How does a binder grip a surface made largely of beta strands, where greasy side chains sit among acidic ones and backbone groups need hydrogen-bond partners? That is the problem posed by this site on a GNAT acetyltransferase domain-containing protein from Streptomycetaceae.

The target sequence: MVEPSDELASFSVVELASQELAGEALLWAIDTHNRTAHIGISLRPSFRGRGLGADVLDTLCAYAFTVRGLHRLQVDTLADNASMLAAAERVGFVREGTLRSAAWVYGGRVDEVVLGLLAQEWTPRQHLGAGSAGHDAARR

The starting binder, a nanobody: QLQLVESGGGLVQAGGSLRLSCTASGSGYLMGWFRQGPGKEREFVAVIRWRDRSTYYVDSVKGRFTISRDNAKNTLYLQMNSLKSEDTAVYYCAAAYYPGFDAIYWGKGTRVTVSS

Modelled complex:
Amino acid sequence: MVEPSDELASFSVVELASQELAGEALLWAIDTHNRTAHIGISLRPSFRGRGLGADVLDTLCAYAFTVRGLHRLQVDTLADNASMLAAAERVGFVREGTLRSAAWVYGGRVDEVVLGLLAQEWTPRQHLGAGSAGHDAARR
Amino acid sequence: QLQLVESGGGLVQAGGSLRLSCTASGSGYLMGWFRQGPGKEREFVAVIRWRDRSTYYVDSVKGRFTISRDNAKNTLYLQMNSLKSEDTAVYYCAAAYYPGFDAIYWGKGTRVTVSS
């Protein structure tokens, strides 16, 4: 990369089994002084509901904490986005607050949930993408 | 399908100013500008979060560029001052309309050329 201040890093998400582009992910609002950033994930509709969101979050955490040396990551999502909330919590994100009526969606306003994860709370081998046991062994 | 339409690009001398506009059909959670210079990959320039108007810039434009939004017009702006030849690029508007990003939408781009 480039010149330097990486206030945003973007990534293409590719599903390994199909080699298809599944979406995009962003590490944005990167603050190198405070060592914080926000995560955004956009999956194409046909790839949603497959657990891929947790895998993407896990990968971004690894990059952010180990490559970029960040201290804290934040995810914001709609309160009714059950799959993103579940994926974030599975990776270890902690709900920190609910912002009432913070988002406008087509059918009206919904609450927004803020979740955070600190570097010391991150445990790489406990996530779906850790390449543990049975599944990854078959690729050798 | 959501549309993002940029305007305001053009030819300007170094040290000059331009104001880019991006008209969107609705409010976005996060909106911003990216650019792609000759022979370069697309790079981040600036974003603004709708809820609290927080702004974030690439270091090379801090103090020179200002991102802003007119809520009544659903229009995103990029005020570019003290332009340098290195700012020559096609500038793209981008939007994510919801937290967690269901989709990221891109405009067609507007060309900015800074001559010395």
């Amino acid at each position: 990369m480039v010149e330097p201040s990486d206030e945003l890093a973007s990534f293409s998400v590719v599903e390994l089994a199909s080699q298809e582009l599944a979406g995009e992910a962003l590490l944005w609002a990167i603050d190198t002084h405070n060592r914080t950033a926000h995560i955004g994930i956009s999956l194409r509709p046909s790839f949603r509901g497959r657990g891929l969101g947790a895998d993407v979050l896990d990968t971004l955490c690894a990059y952010a904490f180990t490559v970029r040396g960040l201290h804290r990551l934040q995810v914001d999502t709609l309160a009714d986005n059950a799959s993103m909330l579940a994926a974030a919590e599975r990776v270890g994100f902690v709900r920190e607050g609910t912002l009432r009526s913070a988002a406008w969606v087509y059918g009206g306003r919904v609450d927004e949930v803020v979740l955070g994860l600190l570097a010391q709370e991150w445990t790489p081998r406990q996530h779906l993408g850790a390449g543990s046991a049975g599944h990854d062994a078959a690729r050798r | 399908q959501l549309q993002l339409v940029e305007s305001g690009g053009g030819l300007v001398q170094a040290g000059g100013s331009l104001r880019l506009s991006c008209t969107a059909s609705g409010s976005g959670y996060l909106m911003g500008w990216f650019r792609q210079g000759p022979g370069k990959e697309r790079e981040f320039v600036a974003v603004i979060r709708w809820r609290d108007r927080s702004t974030y810039y690439v270091d090379s434009v801090k103090g020179r560029f200002t991102i802003s939004r007119d809520n009544a017009k659903n229009t995103l702006y990029l005020q570019m001052n003290s332009l340098k030849s290195e700012d020559t690029a096609v500038y793209y508007c981008a939007a994510a309309y919801y937290p967690g990003f269901d989709a990221i939408y891109w405009g067609k781009g507007t060309r900015v050329t800074v001559s010395s």

All structures here are computed, and binding changes come from a model's rating of each interface, not from measurement. Numbering runs sequentially along each chain rather than by an antibody scheme. Each trial mutates the parent sequence, meaning the best binder so far, and is compared with it.

What does Y to F at position 29 do? The binder's Y29 rests against target W28 and hydrogen bonds to target D76.

Prediction: The variant ranks lower, and the model cannot place it reliably. Phenylalanine keeps the ring but lacks the hydroxyl, which suggests that the bond to D76 matters in this parent sequence.

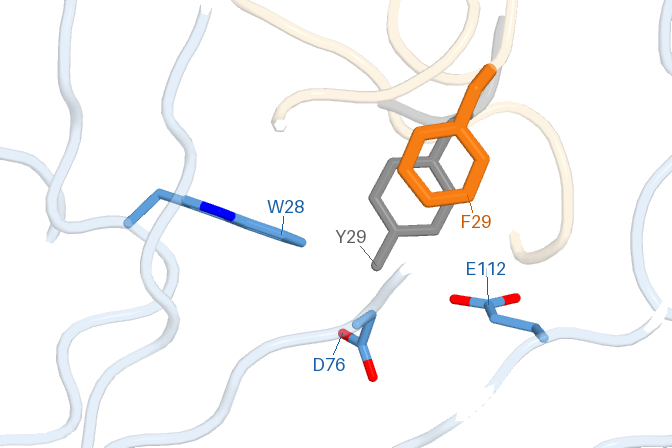
Y to F at position 29, with the old side chain in gray, the new one in orange and target W28, D76 and E112 in blue. These views use one predicted model apiece and draw its polar contacts as dashes; the text counts only contacts that most of the models share.

What about R to E at position 51 together with P to K at position 99? R51 touches target L99 and forms a salt bridge with target E112. P99, in the binder's CDR3 loop, nestles against target D76, T77, L78 and E112.

Prediction: The pair is predicted to bind worse, with no dependable pose. Glutamate may repel E112 and lysine may loosen the loop, but their effects cannot be separated.

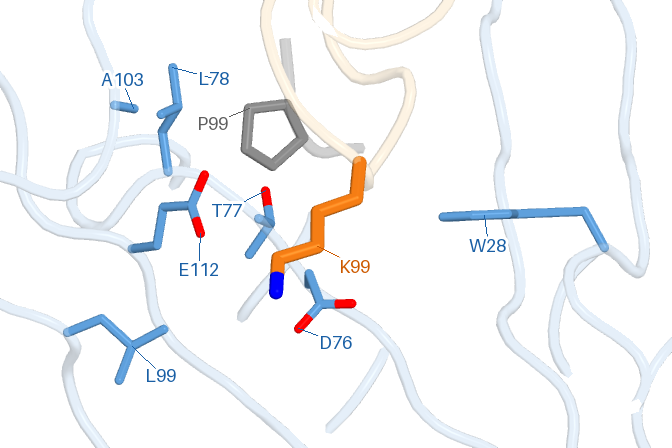
P to K at position 99, with target residues including D76, T77, L78 and E112.

How does P to L at position 99 fare alone? It replaces the ring lying against target D76, T77, L78 and E112.

Prediction: Predicted affinity falls, and the placement is uncertain. Leucine is also nonpolar, so proline probably contributes through its compact shape or its restraint on the backbone.

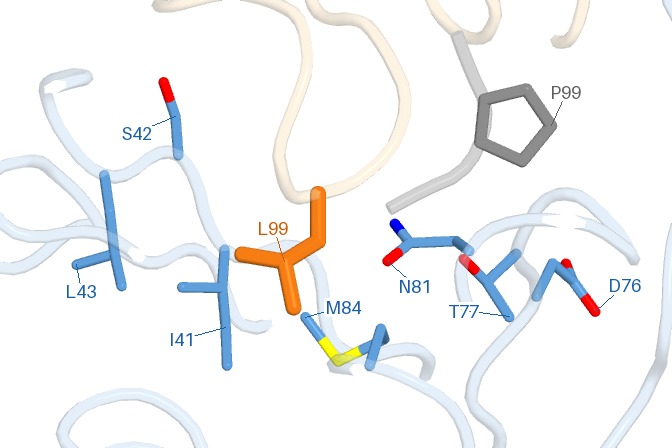
P to L at position 99, overlaid on the parent pose near target I41, D76 and T77.

What happens with Y to R at position 29, the tyrosine that meets target W28 and D76?

Prediction: This mutation ranks lower and yields no trustworthy contacts. Arginine could in principle pair with aspartate, but the position seems to prefer an aromatic ring and a hydroxyl together.

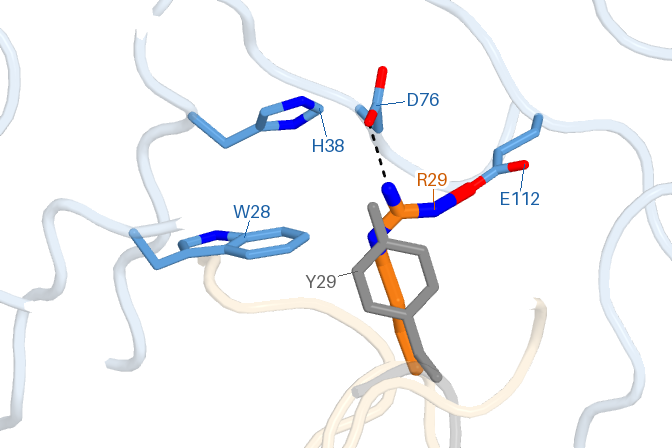
Y to R at position 29, with target W28, H38, D76 and E112.

What follows from F to L at position 101? This CDR3 phenylalanine leans on target I41.

Prediction: The variant is predicted to bind worse, and its pose is unresolved. The smaller leucine may cover this part of the strand less well than a flat ring does.

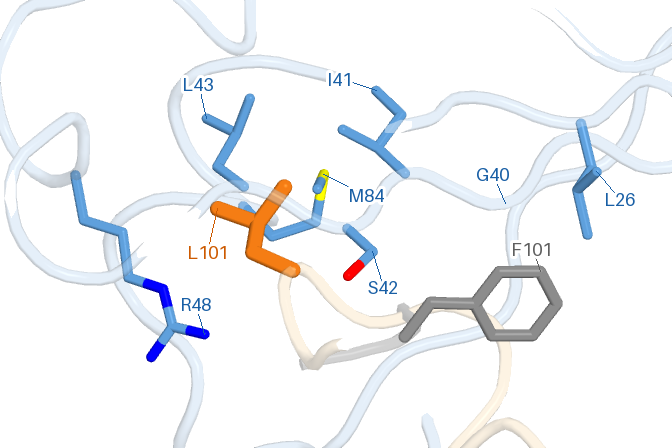
F to L at position 101, overlaid on the parent pose near target L26, I41 and S42.

How about D to S at position 102? D102 hydrogen bonds through its backbone to target S42.

Prediction: Predicted affinity drops, with no clear docking position. Serine has the same backbone groups, so the contacts do not explain the loss.

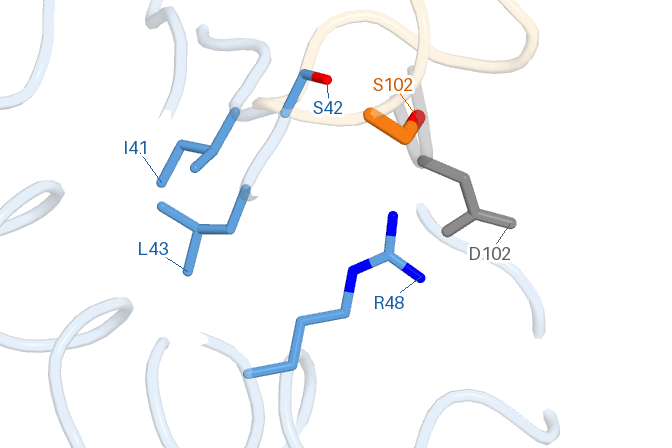
D to S at position 102, overlaid on the parent pose near target S42 and R48.

What is the effect of Y to T at position 56? Y56 lies against target W28 and A29.

Prediction: It ranks below the parent sequence, and the model settles on no firm arrangement. Threonine keeps a hydroxyl but is probably too short to replace the ring's contact.

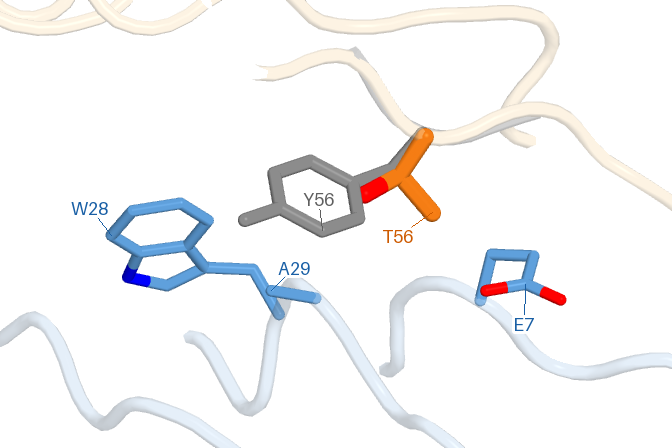
Y to T at position 56, overlaid on the parent pose near target E7, W28 and A29.

Where does I to A at position 104 land? I104 presses against target L26 and S42.

Prediction: Binding is predicted to be worse, and the new contacts are uncertain. Trimming the side chain to a methyl likely gives up useful nonpolar packing.

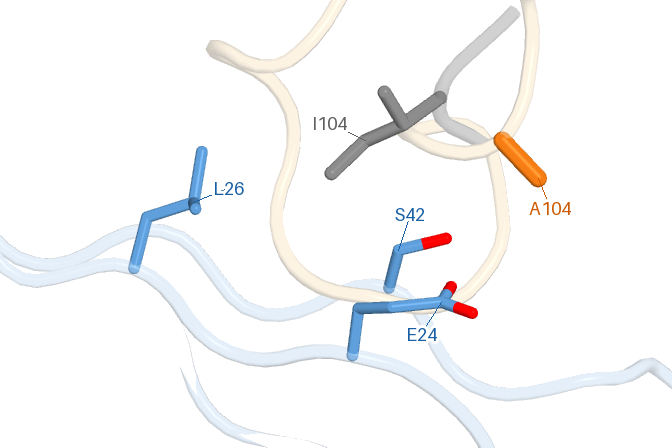
I to A at position 104, overlaid on the parent pose near target E24, L26 and S42.

What comes of T to A at position 55 plus Y to E at position 97? Neither original residue touches the target consistently.

Prediction: The variant ranks higher, and both mutations enter the parent sequence. The new residues make no lasting contact either. Elsewhere, binder G100 gains a backbone-to-backbone hydrogen bond with target I41, while binder D59 loses its hold on target S5. The benefit may come indirectly through loop positioning, and neither mutation can be credited alone.

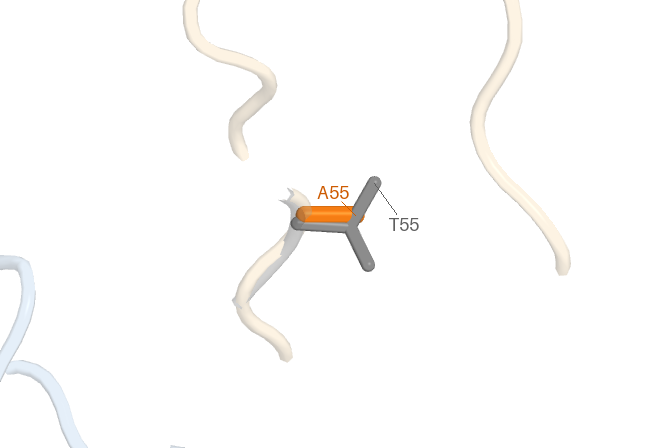
T to A at position 55, with the old binder laid onto the new pose and no target residue near enough to draw.

What does A to P at position 103 do to this parent sequence? A103 only grazes target S42 and R48.

Prediction: Predicted affinity falls, and no reliable pose emerges. Proline restricts the backbone and removes its amide hydrogen, which the loop may not accommodate in this background.

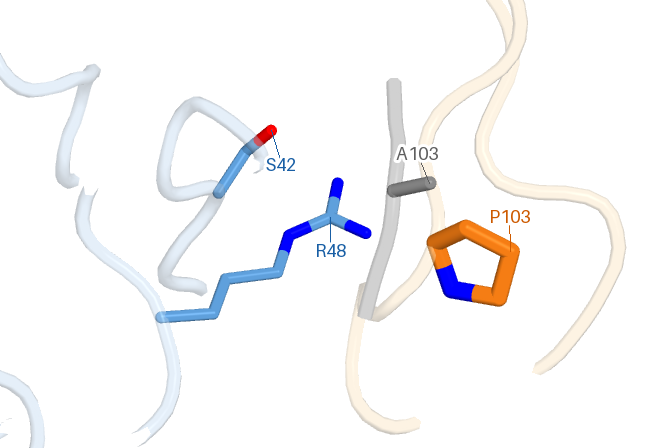
A to P at position 103, with target S42 and R48.

How does P to T at position 99 compare? The proline still sits against target D76, T77, L78 and E112.

Prediction: Threonine ranks far lower, without a credible placement. It is close to proline in size, so filling the space is apparently not enough.

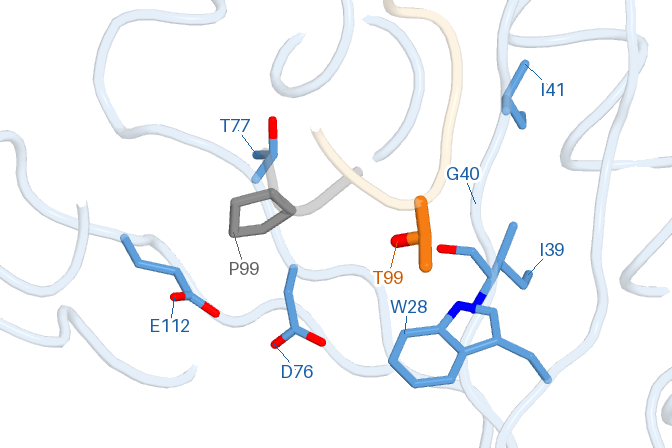
P to T at position 99, overlaid on the parent pose near target D76, T77 and E112.

What about R to Y at position 49, where the arginine lies against target W28?

Prediction: The variant is predicted to bind much worse, and its geometry is unclear. Arginine's flexible chain and flat, charged tip may fit against tryptophan in a way the stiffer, neutral tyrosine cannot.

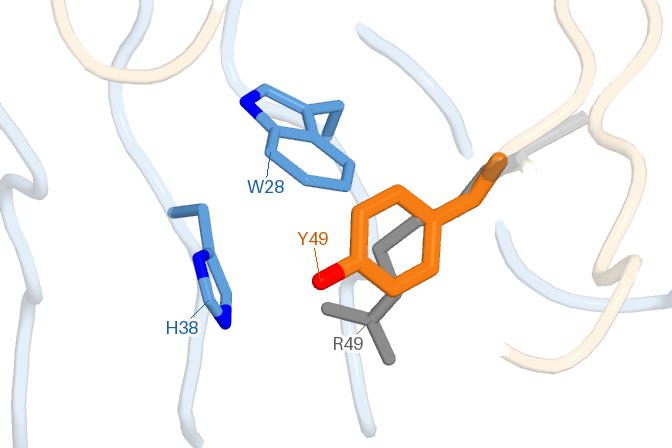
R to Y at position 49, with target W28 and H38.

What happens with P to R at position 99? The proline's target neighbors include the acidic D76 and E112.

Prediction: Predicted affinity falls sharply, leaving no pose to trust. Any charge attraction is probably outweighed by added bulk or loss of the ring.

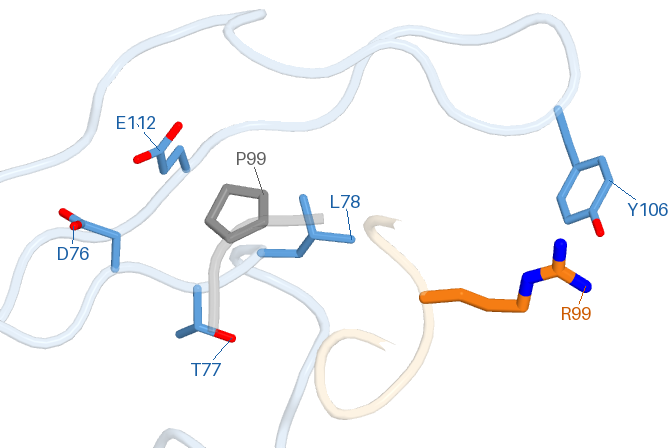
P to R at position 99, overlaid on the parent pose near target D76, L78 and E112.

And P to R at position 99 combined with G to A at position 100? Beside the proline's patch, G100 bonds backbone to backbone with target I41 and D76.

Prediction: This pair ranks far below the parent sequence and cannot be placed with confidence. Arginine alone already causes a large drop, so alanine's share is unknown.

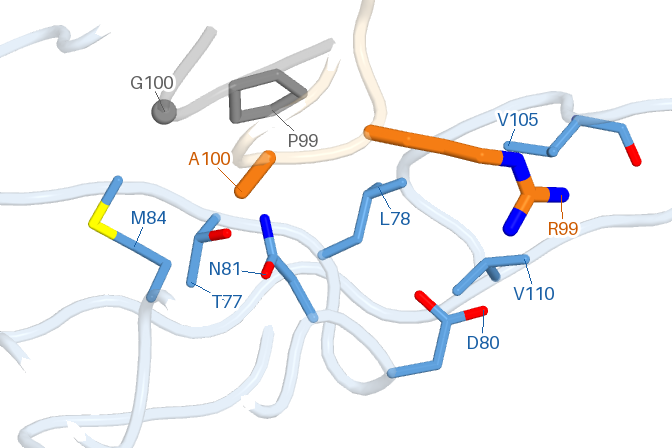
P to R at position 99 and G to A at position 100, overlaid on the parent pose near target T77, L78 and N81.

What does G to I at position 28 bring? The binder's G28, in CDR1, has no consistent contact with the target.

Prediction: Predicted affinity rises, and the mutation joins the parent sequence. I28 has no regular target partner either, so contacts do not explain the gain. Replacing a flexible glycine might steady the neighboring Y29 and L30.

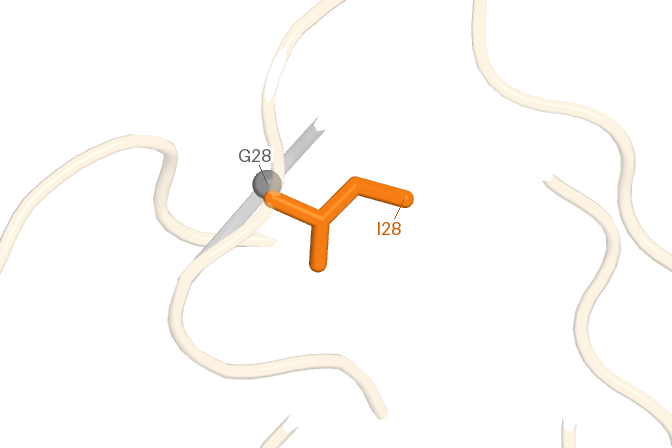
G to I at position 28, with no target residue near enough to draw.

How does A to P at position 103 fare with I28 in place? Here the alanine just brushes target S42.

Prediction: This time it ranks higher and is carried forward. P103 only skims target S42 and R48, but contacts shift elsewhere. Binder F44 gains a backbone hydrogen bond to target S10 and packing against target L26, and binder V58 meets target L8. Meanwhile, binder F101 leaves target W28, and binder D102 loses its backbone bonds to target S42 and R48. The two proline trials differ only at position 28, suggesting that I28 permits a seating that suits a stiffer CDR3.

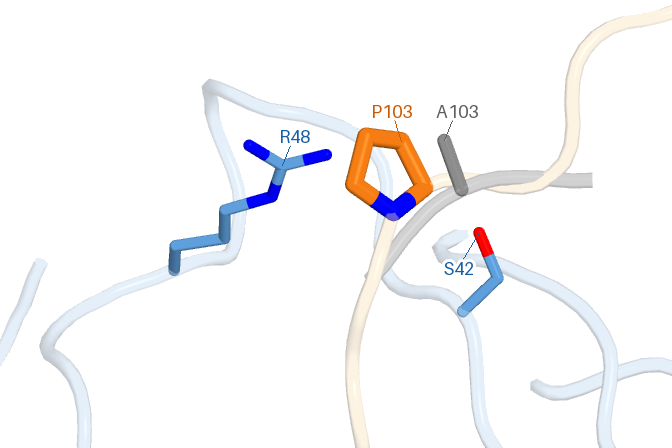
A to P at position 103, shown beside target S42 and R48.

What follows from G to S at position 100, whose backbone now bonds to that of target D76?

Prediction: Binding is predicted to be far worse, with no well-defined complex. The close backbone approach may leave no room for a side chain, or may require angles that favor glycine.

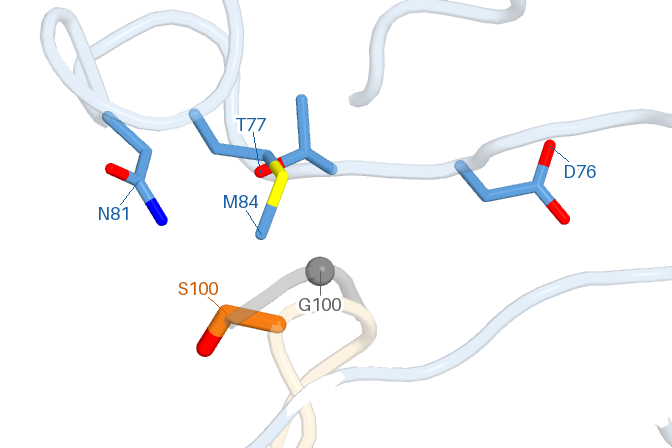
G to S at position 100, with target D76, T77, N81 and M84.

How about P to S at position 99, against target D76, T77, L78 and E112?

Prediction: Serine ranks much lower, and its pose is in doubt. Small and large replacements both lose, which points to the proline ring itself.

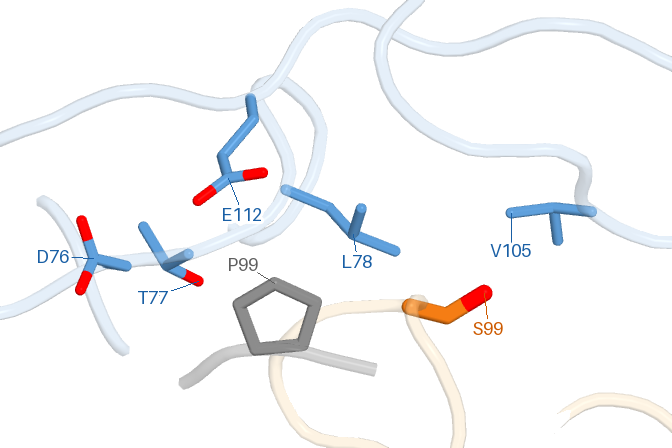
P to S at position 99, overlaid on the parent pose near target D76, T77, L78 and E112.

The best design combines G to I at position 28, T to A at position 55, Y to E at position 97 and A to P at position 103. It ranks far higher than the start, and its interface is predicted with moderate confidence.

Its sequence: QLQLVESGGGLVQAGGSLRLSCTASGSIYLMGWFRQGPGKEREFVAVIRWRDRSAYYVDSVKGRFTISRDNAKNTLYLQMNSLKSEDTAVYYCAAAEYPGFDPIYWGKGTRVTVSS

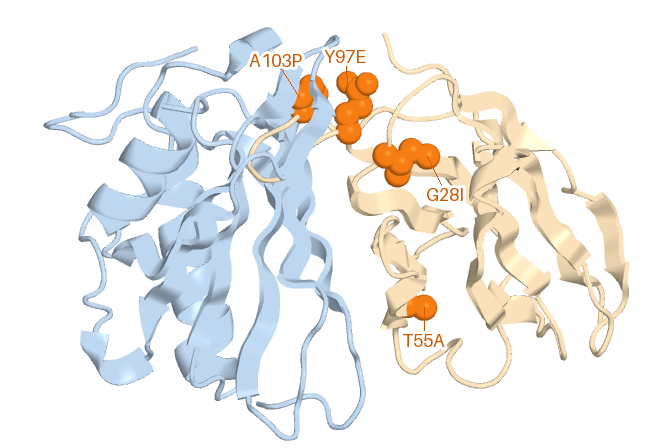
The final complex, with the target in pale blue, the binder in pale orange and side chains that differ from the start as orange spheres.

The predictions favor a binder whose CDR3 fits closely against the target's strands: proline at 99 against D76, T77, L78 and E112, glycine at 100 pairing with the D76 backbone, an aromatic ring at 101 on I41, and a sizable nonpolar side chain at 104 beside S42. Around target W28, they favor tyrosines at 29 and 56 and arginine at 49, although the final model no longer shows Y29 bonding to D76. That model also has salt bridges from binder R42, R51 and K62 to target E24, E112 and E7, respectively, none tested in isolation.

The predictions argue against replacing P99 or G100, shrinking the packing side chains, or adding positive charge simply because an acid is nearby. The favored mutations lie at positions with little or no direct contact, and as proline at 103 shows, their value can depend on the rest of the binder.